# Mutating a minibinder against a DUF6888 protein

The target is a DUF6888 domain-containing protein from Nostocales.

Target sequence: MRSTGQVIPTSEQKTQLFILCCWLTKLYLPINLVRVDKRTGNVFILAGEENMIEIYPNGKWRYVV

Starting minibinder sequence: PSLAEVRRELEAWLRAVKALIDGFVEQMKGAKSEAERKRYLDDFFRRFRDLIHRFRALSRENPQFAALFREFADKLQGLFMGFMVELLAIPN

A model of the two together, with the target as the first chain:
């Protein structure tokens, strides 16, 4: 039997996502979208209109310029 | 433009980003009301957006220097790590 899998972020990504969301909402930025990119395994966050953040599988993150 | 000229422009850009962040942190430390905090936040994101748009424009105009722009994106990331620590330390 095959279950429908969800893309599951790594433990490091989950921890970093929580921290970043706390940071972003402390700045009153709405969290518009959170998803995992199946091609890269990165977690993507869109906050506000134009603030894009990626979290790599090892938990490191970048502001996407 | 030469590599040195574009690097000088990026150095000025990074200084402007750092100054914006440092000024914002000081404004938030001194804020006396929710309205004042909201005003500082709105001003910060307006100015920050302009700086990011400037970076993107310079990058598009100088695709031959992609590695240089990657270098400065890394430097921006370093500023954000310090910013996140300072901001989380500010009481409500």
């Amino acid at each position: 039997m095959r279950s429908t899998g969800q893309v599951i972020p790594t433990s490091e990504q989950k921890t970093q996502l929580f921290i970043l969301c706390c940071w972003l909402t402390k700045l009153y930025l709405p969290i518009n979208l959170v998803r995992v990119d199946k091609r890269t395994g990165n977690v993507f966050i869109l906050a506000g209109e134009e603030n894009m953040i990626e979290i790599y599988p090892n938990g490191k993150w970048r502001y996407v310029v | 433009p030469s590599l040195a000229e574009v690097r000088r422009e990026l150095e000025a850009w990074l200084r402007a980003v750092k100054a914006l962040i440092d000024g914002f942190v000081e404004q938030m430390k001194g804020a006396k009301s929710e309205a004042e905090r909201k005003r500082y936040l709105d001003d910060f994101f307006r100015r920050f957006r302009d700086l990011i748009h400037r970076f993107r424009a310079l990058s598009r105009e100088n695709p031959q220097f992609a590695a240089l722009f990657r270098e400065f994106a890394d430097k921006l990331q370093g500023l954000f790590m310090g910013f996140m620590v300072e901001l989380l330390a500010i009481p409500n």

Every structure and outcome here reflects how a prediction model sees the interface, and none comes from an experiment.

## Round 1: R49->K

What happens when R49, on the binder's second helix, becomes lysine?

Result: The mutation is predicted to be harmless. Arginine rests against the target's E50, and lysine keeps that contact while adding a salt bridge. Both side chains are positive, which may make them similarly good neighbors for a glutamate. The starting sequence remains the working design.

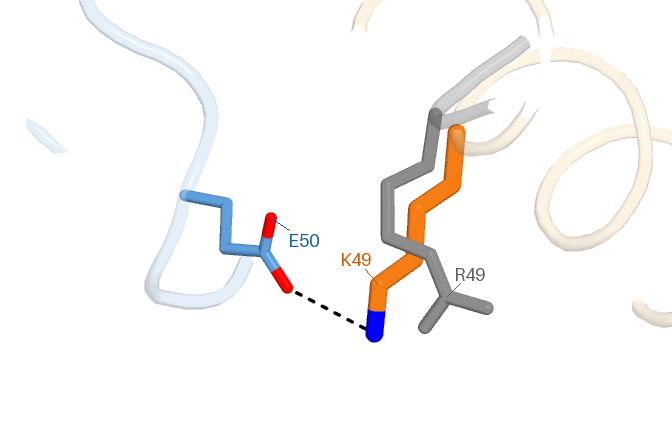
R49->K beside the target's E50, with the old side chain in gray, the new one in orange and target residues in blue. In every panel, a dashed line is a polar contact in that particular model; a bond that most other predictions lack is treated as absent in the text.

## Round 2: F55->S

Can a small, polar serine stand in for F55 on the binder's second helix?

Result: This variant ranks far lower and is dropped. Phenylalanine lies against V65, the target's last residue. With serine, the binder has no reliable placement on the target, so there are no new contacts to compare. Serine's polarity or its weak preference for helices could be responsible.

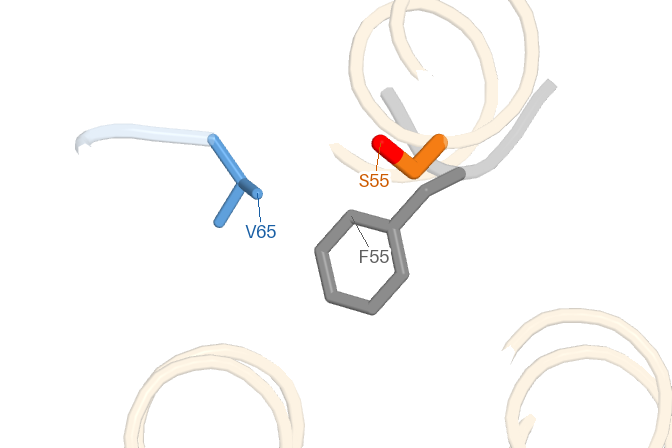
F55->S, shown with the target's V65.

## Round 3: F48->V

How does the binder respond when F48, on the same helix, shrinks to valine?

Result: The mutation is predicted to be severely damaging, so F48 stays. Its ring meets Y63 on a target strand, whereas the valine variant yields no trustworthy model of the complex. Valine is still hydrophobic, but it may be too short to reach the tyrosine.

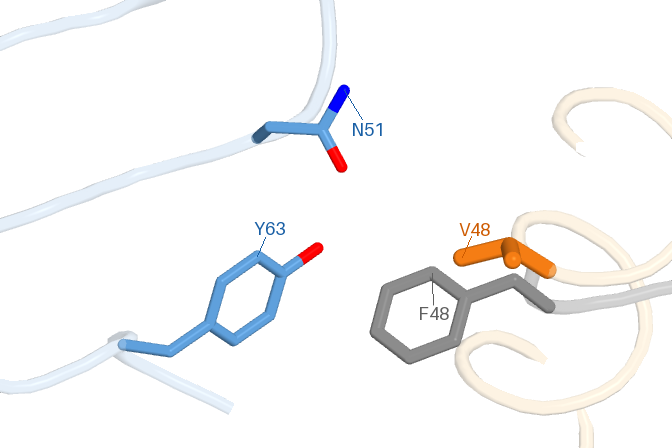
F48->V near the target's N51 and Y63.

## Round 4: F45->N

What if F45, also on the binder's second helix, becomes a polar asparagine?

Result: The variant ranks higher and becomes the working design. Phenylalanine leans on the target's L27 and L29, while asparagine makes a hydrogen bond to the backbone of L27. That residue ends a target helix, where backbone groups often lack partners, so an amide may suit the spot better than a ring.

Elsewhere, the binder's F44 and F80 gain contact with the target's L27 and W23, respectively, and binder R56 gains a hydrogen bond to the backbone of target E50.

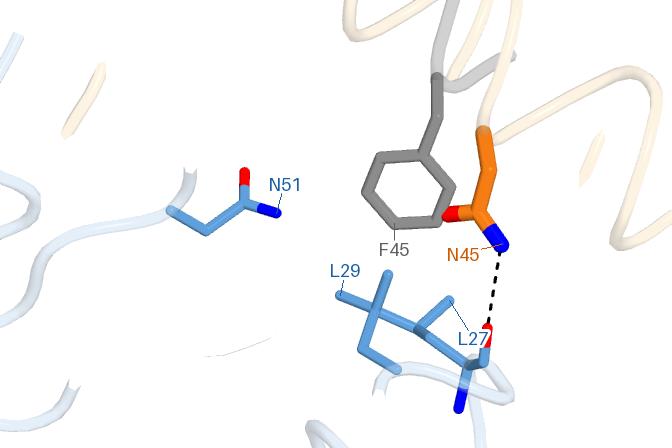
F45->N with the target's L27, L29 and N51.

## Round 5: K38->R

Does it matter whether position 38, early in the binder's second helix, holds lysine or arginine?

Result: The ranking hardly moves, and K38 is retained. Either long side chain can lie against Y28 in a target loop. The hydrogen bond from binder R56 to the backbone of target E50 disappears without an evident cost.

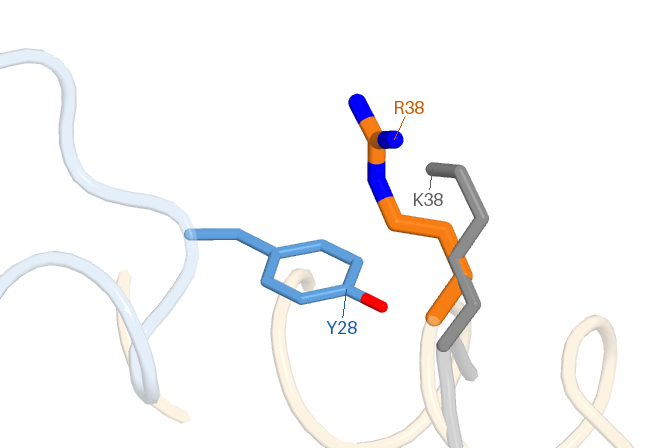
K38->R next to the target's Y28.

## Round 6: M81->E

What does a negative charge do in place of M81, on the binder's third helix?

Result: Glutamate is predicted to be helpful and joins N45 in the working design. Both the old and new side chains touch the target's W61, so the contacts do not explain the gain. One possibility is that this position is partly exposed, letting glutamate's carbons meet the ring while its charge faces water.

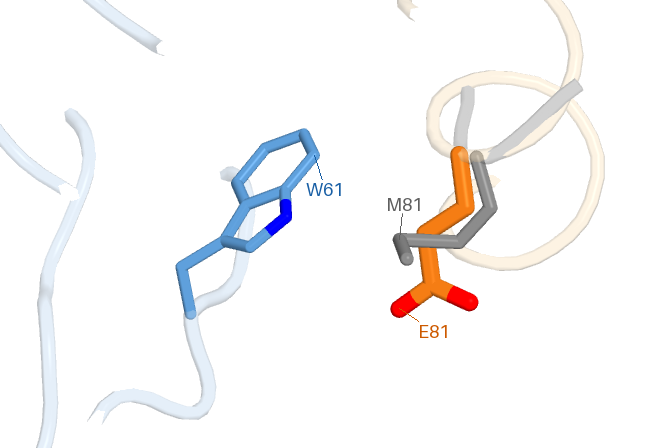
M81->E alongside the target's W61.

## Round 7: S59->R

How does a long arginine fare in place of S59, late in the binder's second helix?

Result: The mutation is predicted to be tolerated, with no advantage, and is not kept. Serine has no lasting contact with the target, while arginine reaches the backbone of target V65 with a hydrogen bond. The binder's I52 and L76 also meet V65, but its K38 leaves the target's Y28. An added hydrogen bond does not guarantee a higher rank.

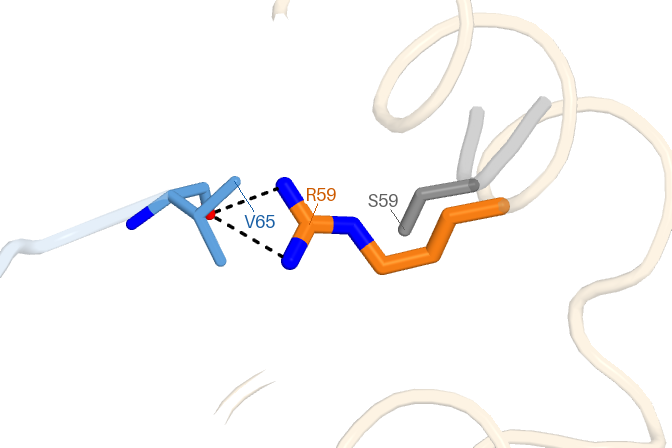
S59->R and the target's V65.

## Round 8: F44->N

What comes of replacing F44, beside N45 on the binder's second helix, with another asparagine?

Result: This variant underperforms in silico, and F44 stays. The ring touches the target's L27, but asparagine finds no stable partner on the target. The binder's R49, F80 and L88 also lose contact with the target's E50, W23 and C22, respectively, although binder H53 and R56 make new contacts with E50.

The same substitution thus has opposite effects at neighboring positions, perhaps because only position 45 offers the amide a backbone partner.

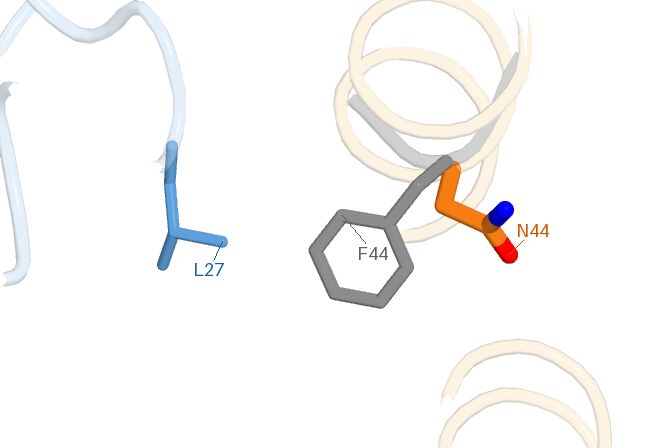
F44->N beside the target's L27.

## Round 9: Q77->M

Can nonpolar methionine take over from Q77 on the binder's third helix?

Result: The two versions rank about equally, so Q77 remains. Glutamine hydrogen-bonds to the target backbone at W61 and Y63 and rests on W61 and R62. Methionine gives up those bonds but lies along all three residues, so nonpolar contact may compensate. Contacts from binder E81, M84 and L87 to target W61, I19 and the K26 backbone, respectively, also drop away.

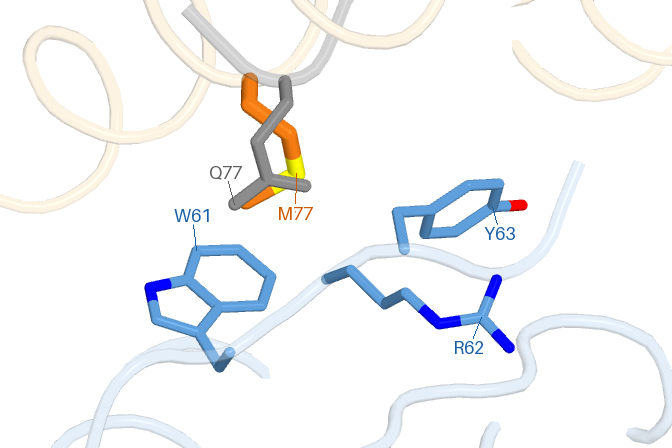
Q77->M with the target's W61, R62 and Y63.

## Round 10: P91->L

What happens if P91, in the loop at the binder's tail, becomes leucine?

Result: The mutation is predicted to be harmful and is set aside. Proline only grazes the target's K26, whereas leucine settles against it, as does binder L88. However, binder L87 loses its backbone hydrogen bond to K26, and binder F80 and F83 part from target W23 and L27, respectively. Proline's rigidity may hold the tail in a shape that supports those interactions.

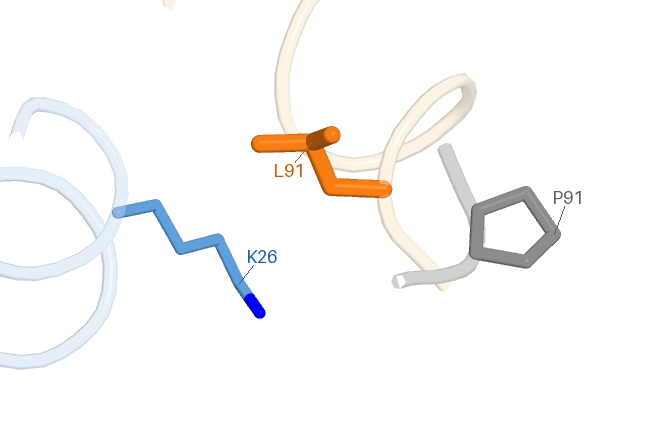
P91->L near the target's K26.

## Round 11: F80->W

How does a larger aromatic ring affect position 80 on the binder's third helix?

Result: Tryptophan ranks far lower, leaving the working design unchanged. Like phenylalanine, it touches the target's W23, W61 and Y63. Farther away, binder H53 and R56 gain contacts with target E50, and binder K38 loses target Y28. These shifts do not account for so large a drop, though the bigger ring may crowd the target's aromatic cluster.

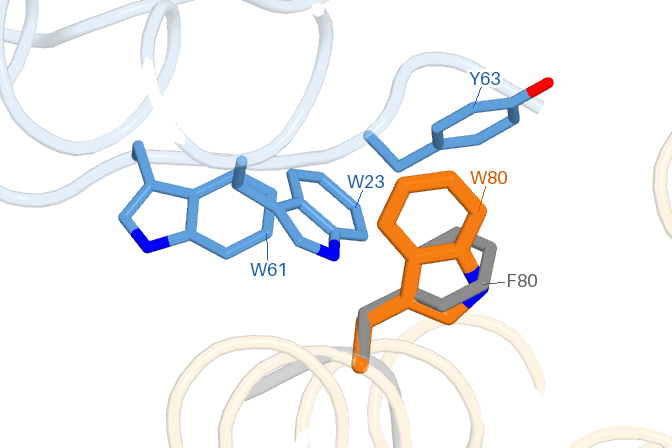
F80->W among the target's W23, W61 and Y63.

## Round 12: M84->V

What if M84, one turn along the binder's third helix, is shortened to valine?

Result: Valine outperforms methionine in silico and is carried forward. Methionine reaches the target's I19, L20, W23 and W61, while valine touches only the tryptophans. A compact side chain may fit those rings more neatly, and it has less flexibility to lose in the complex.

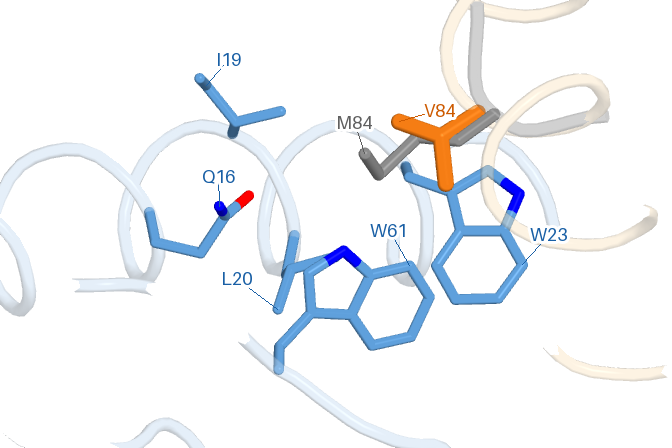
M84->V with the target's Q16, I19, L20, W23 and W61.

## Round 13: S59->R

With V84 now in the binder, how does arginine fare at position 59?

Result: Again the mutation is predicted to be neutral, and S59 stays. Arginine makes the same hydrogen bond to the backbone of target V65, which serine does not reach, and binder I52 and L76 again join it there. Binder E34 gains a hydrogen bond to target Y28. Possibly offsetting this, binder R49 loses a salt bridge to target E50, and binder R56 loses its bond to the backbone of target V64.

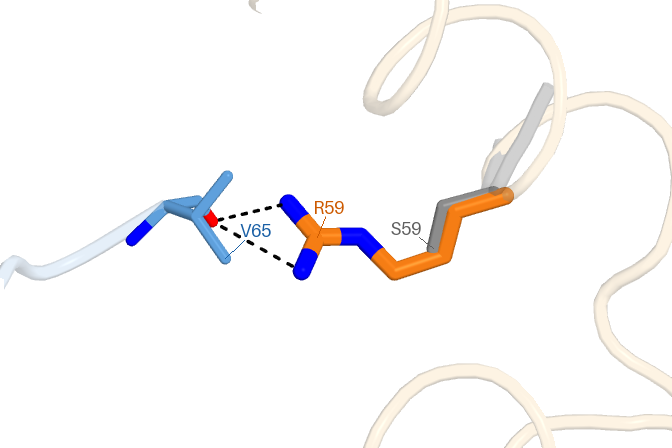
S59->R beside the target's V65.

## Round 14: E34->I

What is the effect of swapping E34, near the start of the binder's second helix, for hydrophobic isoleucine?

Result: The variant ties with the working design and is not adopted. Glutamate only brushes the target's Y28 here, and isoleucine makes no persistent contact. There seems to be little at stake at this edge of the interface.

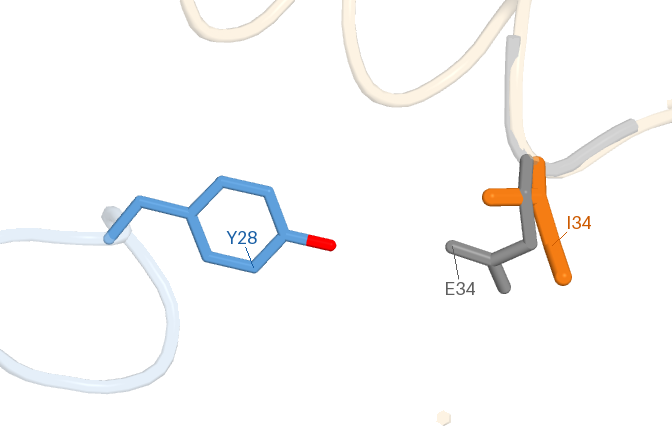
E34->I and the target's Y28.

## Round 15: F80->L

How does leucine compare with phenylalanine at the binder's position 80?

Result: Leucine is predicted to be advantageous and enters the working design. It keeps contact with the target's Y63 but lets go of W23 and W61, while binder E34 gains a hydrogen bond to target Y28. Together with round 11, this suggests that space is limited: a larger side chain ranks far lower than phenylalanine, and a smaller one ranks higher.

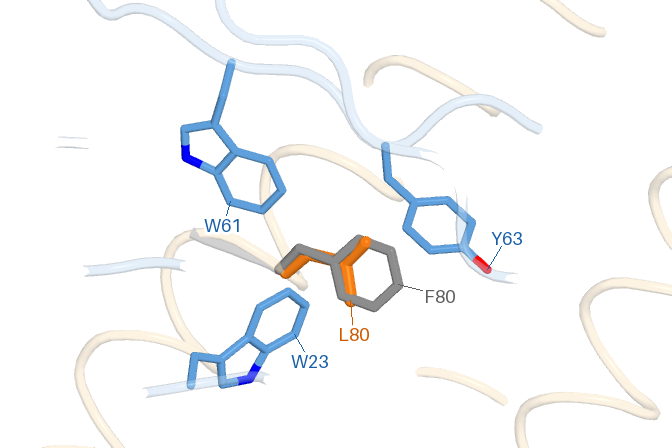
F80->L with the target's W23, W61 and Y63.

## Round 16: L88->M

What changes when L88, near the end of the binder's third helix, becomes methionine?

Result: The swap is predicted to be harmless but brings no gain, so L88 is kept. Both side chains sit against C22 and W23 on the target's helix, which appears to accept either hydrophobic shape.

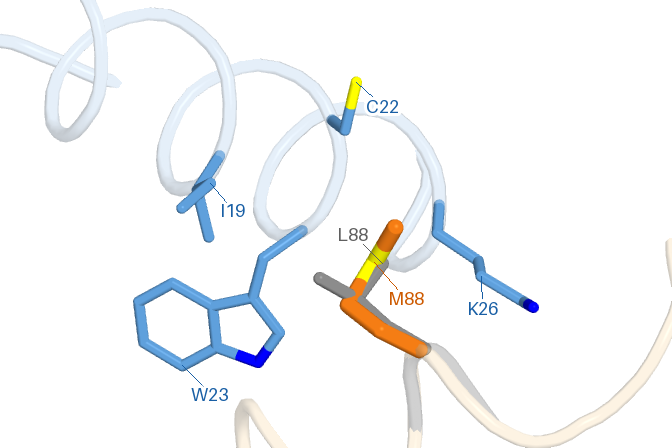
L88->M near the target's I19, C22, W23 and K26.

## Round 17: F55->A

What happens when the binder's F55 is trimmed to alanine?

Result: Alanine is predicted to be tolerated, ranking level with phenylalanine, which stays. The ring's contact with target V65 dwindles to a faint touch, so lost bulk alone is a poor explanation for serine's large drop in round 2. Alanine is nonpolar and favors helices, which may matter more. The working design has also changed since then and may depend less on this position.

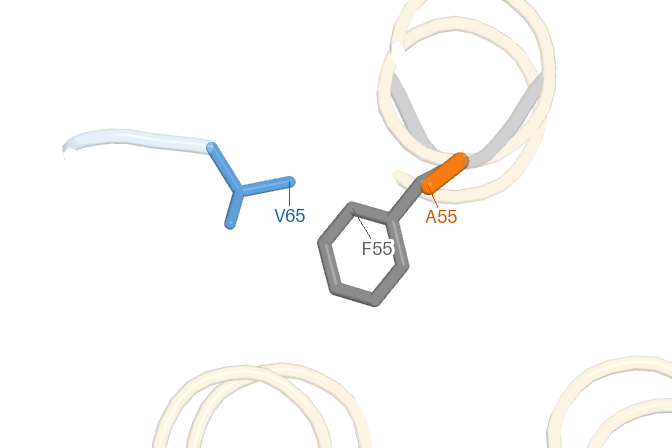
F55->A next to the target's V65.

## Round 18: R56->H

Can histidine substitute for R56 on the binder's second helix?

Result: The ranking is essentially unchanged, and R56 remains. Arginine hydrogen-bonds to the target backbone at E50 and V64 and rests against V65. Histidine keeps only the V65 contact, suggesting that those bonds contribute little overall.

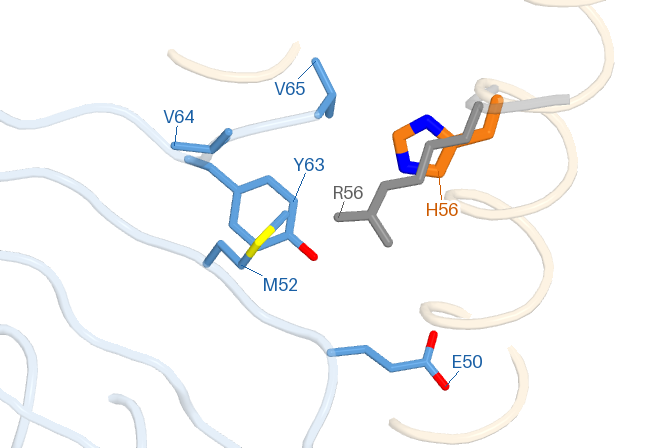
R56->H with the target's E50, M52, Y63, V64 and V65.

## The design with F45->N, F80->L, M81->E and M84->V

The best design overall is the one from round 15. It carries these four mutations, ranks far higher than the start and has a confidently predicted interface.

Final sequence: PSLAEVRRELEAWLRAVKALIDGFVEQMKGAKSEAERKRYLDDFNRRFRDLIHRFRALSRENPQFAALFREFADKLQGLLEGFVVELLAIPN

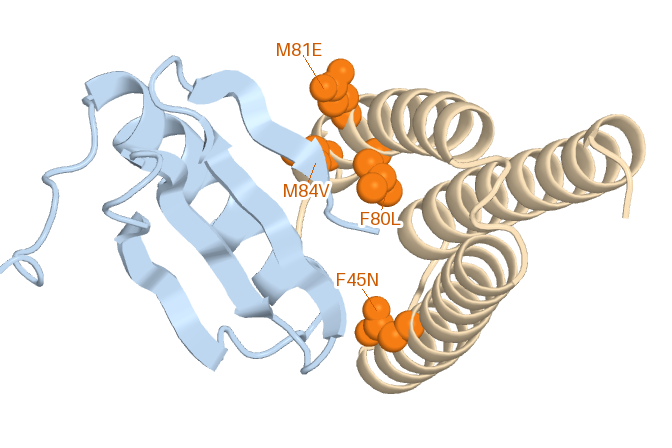
The whole final complex, with the target in pale blue, the binder in pale orange and side chains that differ from the start as orange spheres.

## What this target wants from a binder

In the models, the binder's second and third helices carry most of the interface, covering a largely hydrophobic surface around the target's W23, L27, W61 and Y63.

On the binder's second helix, the predictions favor phenylalanine at 48, against target Y63, and at 44, against target L27. Position 45 does better with asparagine, which can hydrogen-bond to the L27 backbone.

On the third helix, they favor modestly sized hydrophobic side chains facing the target's aromatic rings: leucine at 80 and valine at 84, with glutamate alongside at 81. The binder's F83 and L87 also cover target W23 and L27, although no round tests them.

Binder positions 34, 38, 49, 56, 59, 77 and 88 accept the alternatives tried, even when hydrogen bonds come or go. Position 55 accepts alanine in the final design, but serine ranks far lower in the starting one. The predictions also argue against valine at 48, asparagine at 44, tryptophan at 80 and leucine in place of the tail's P91.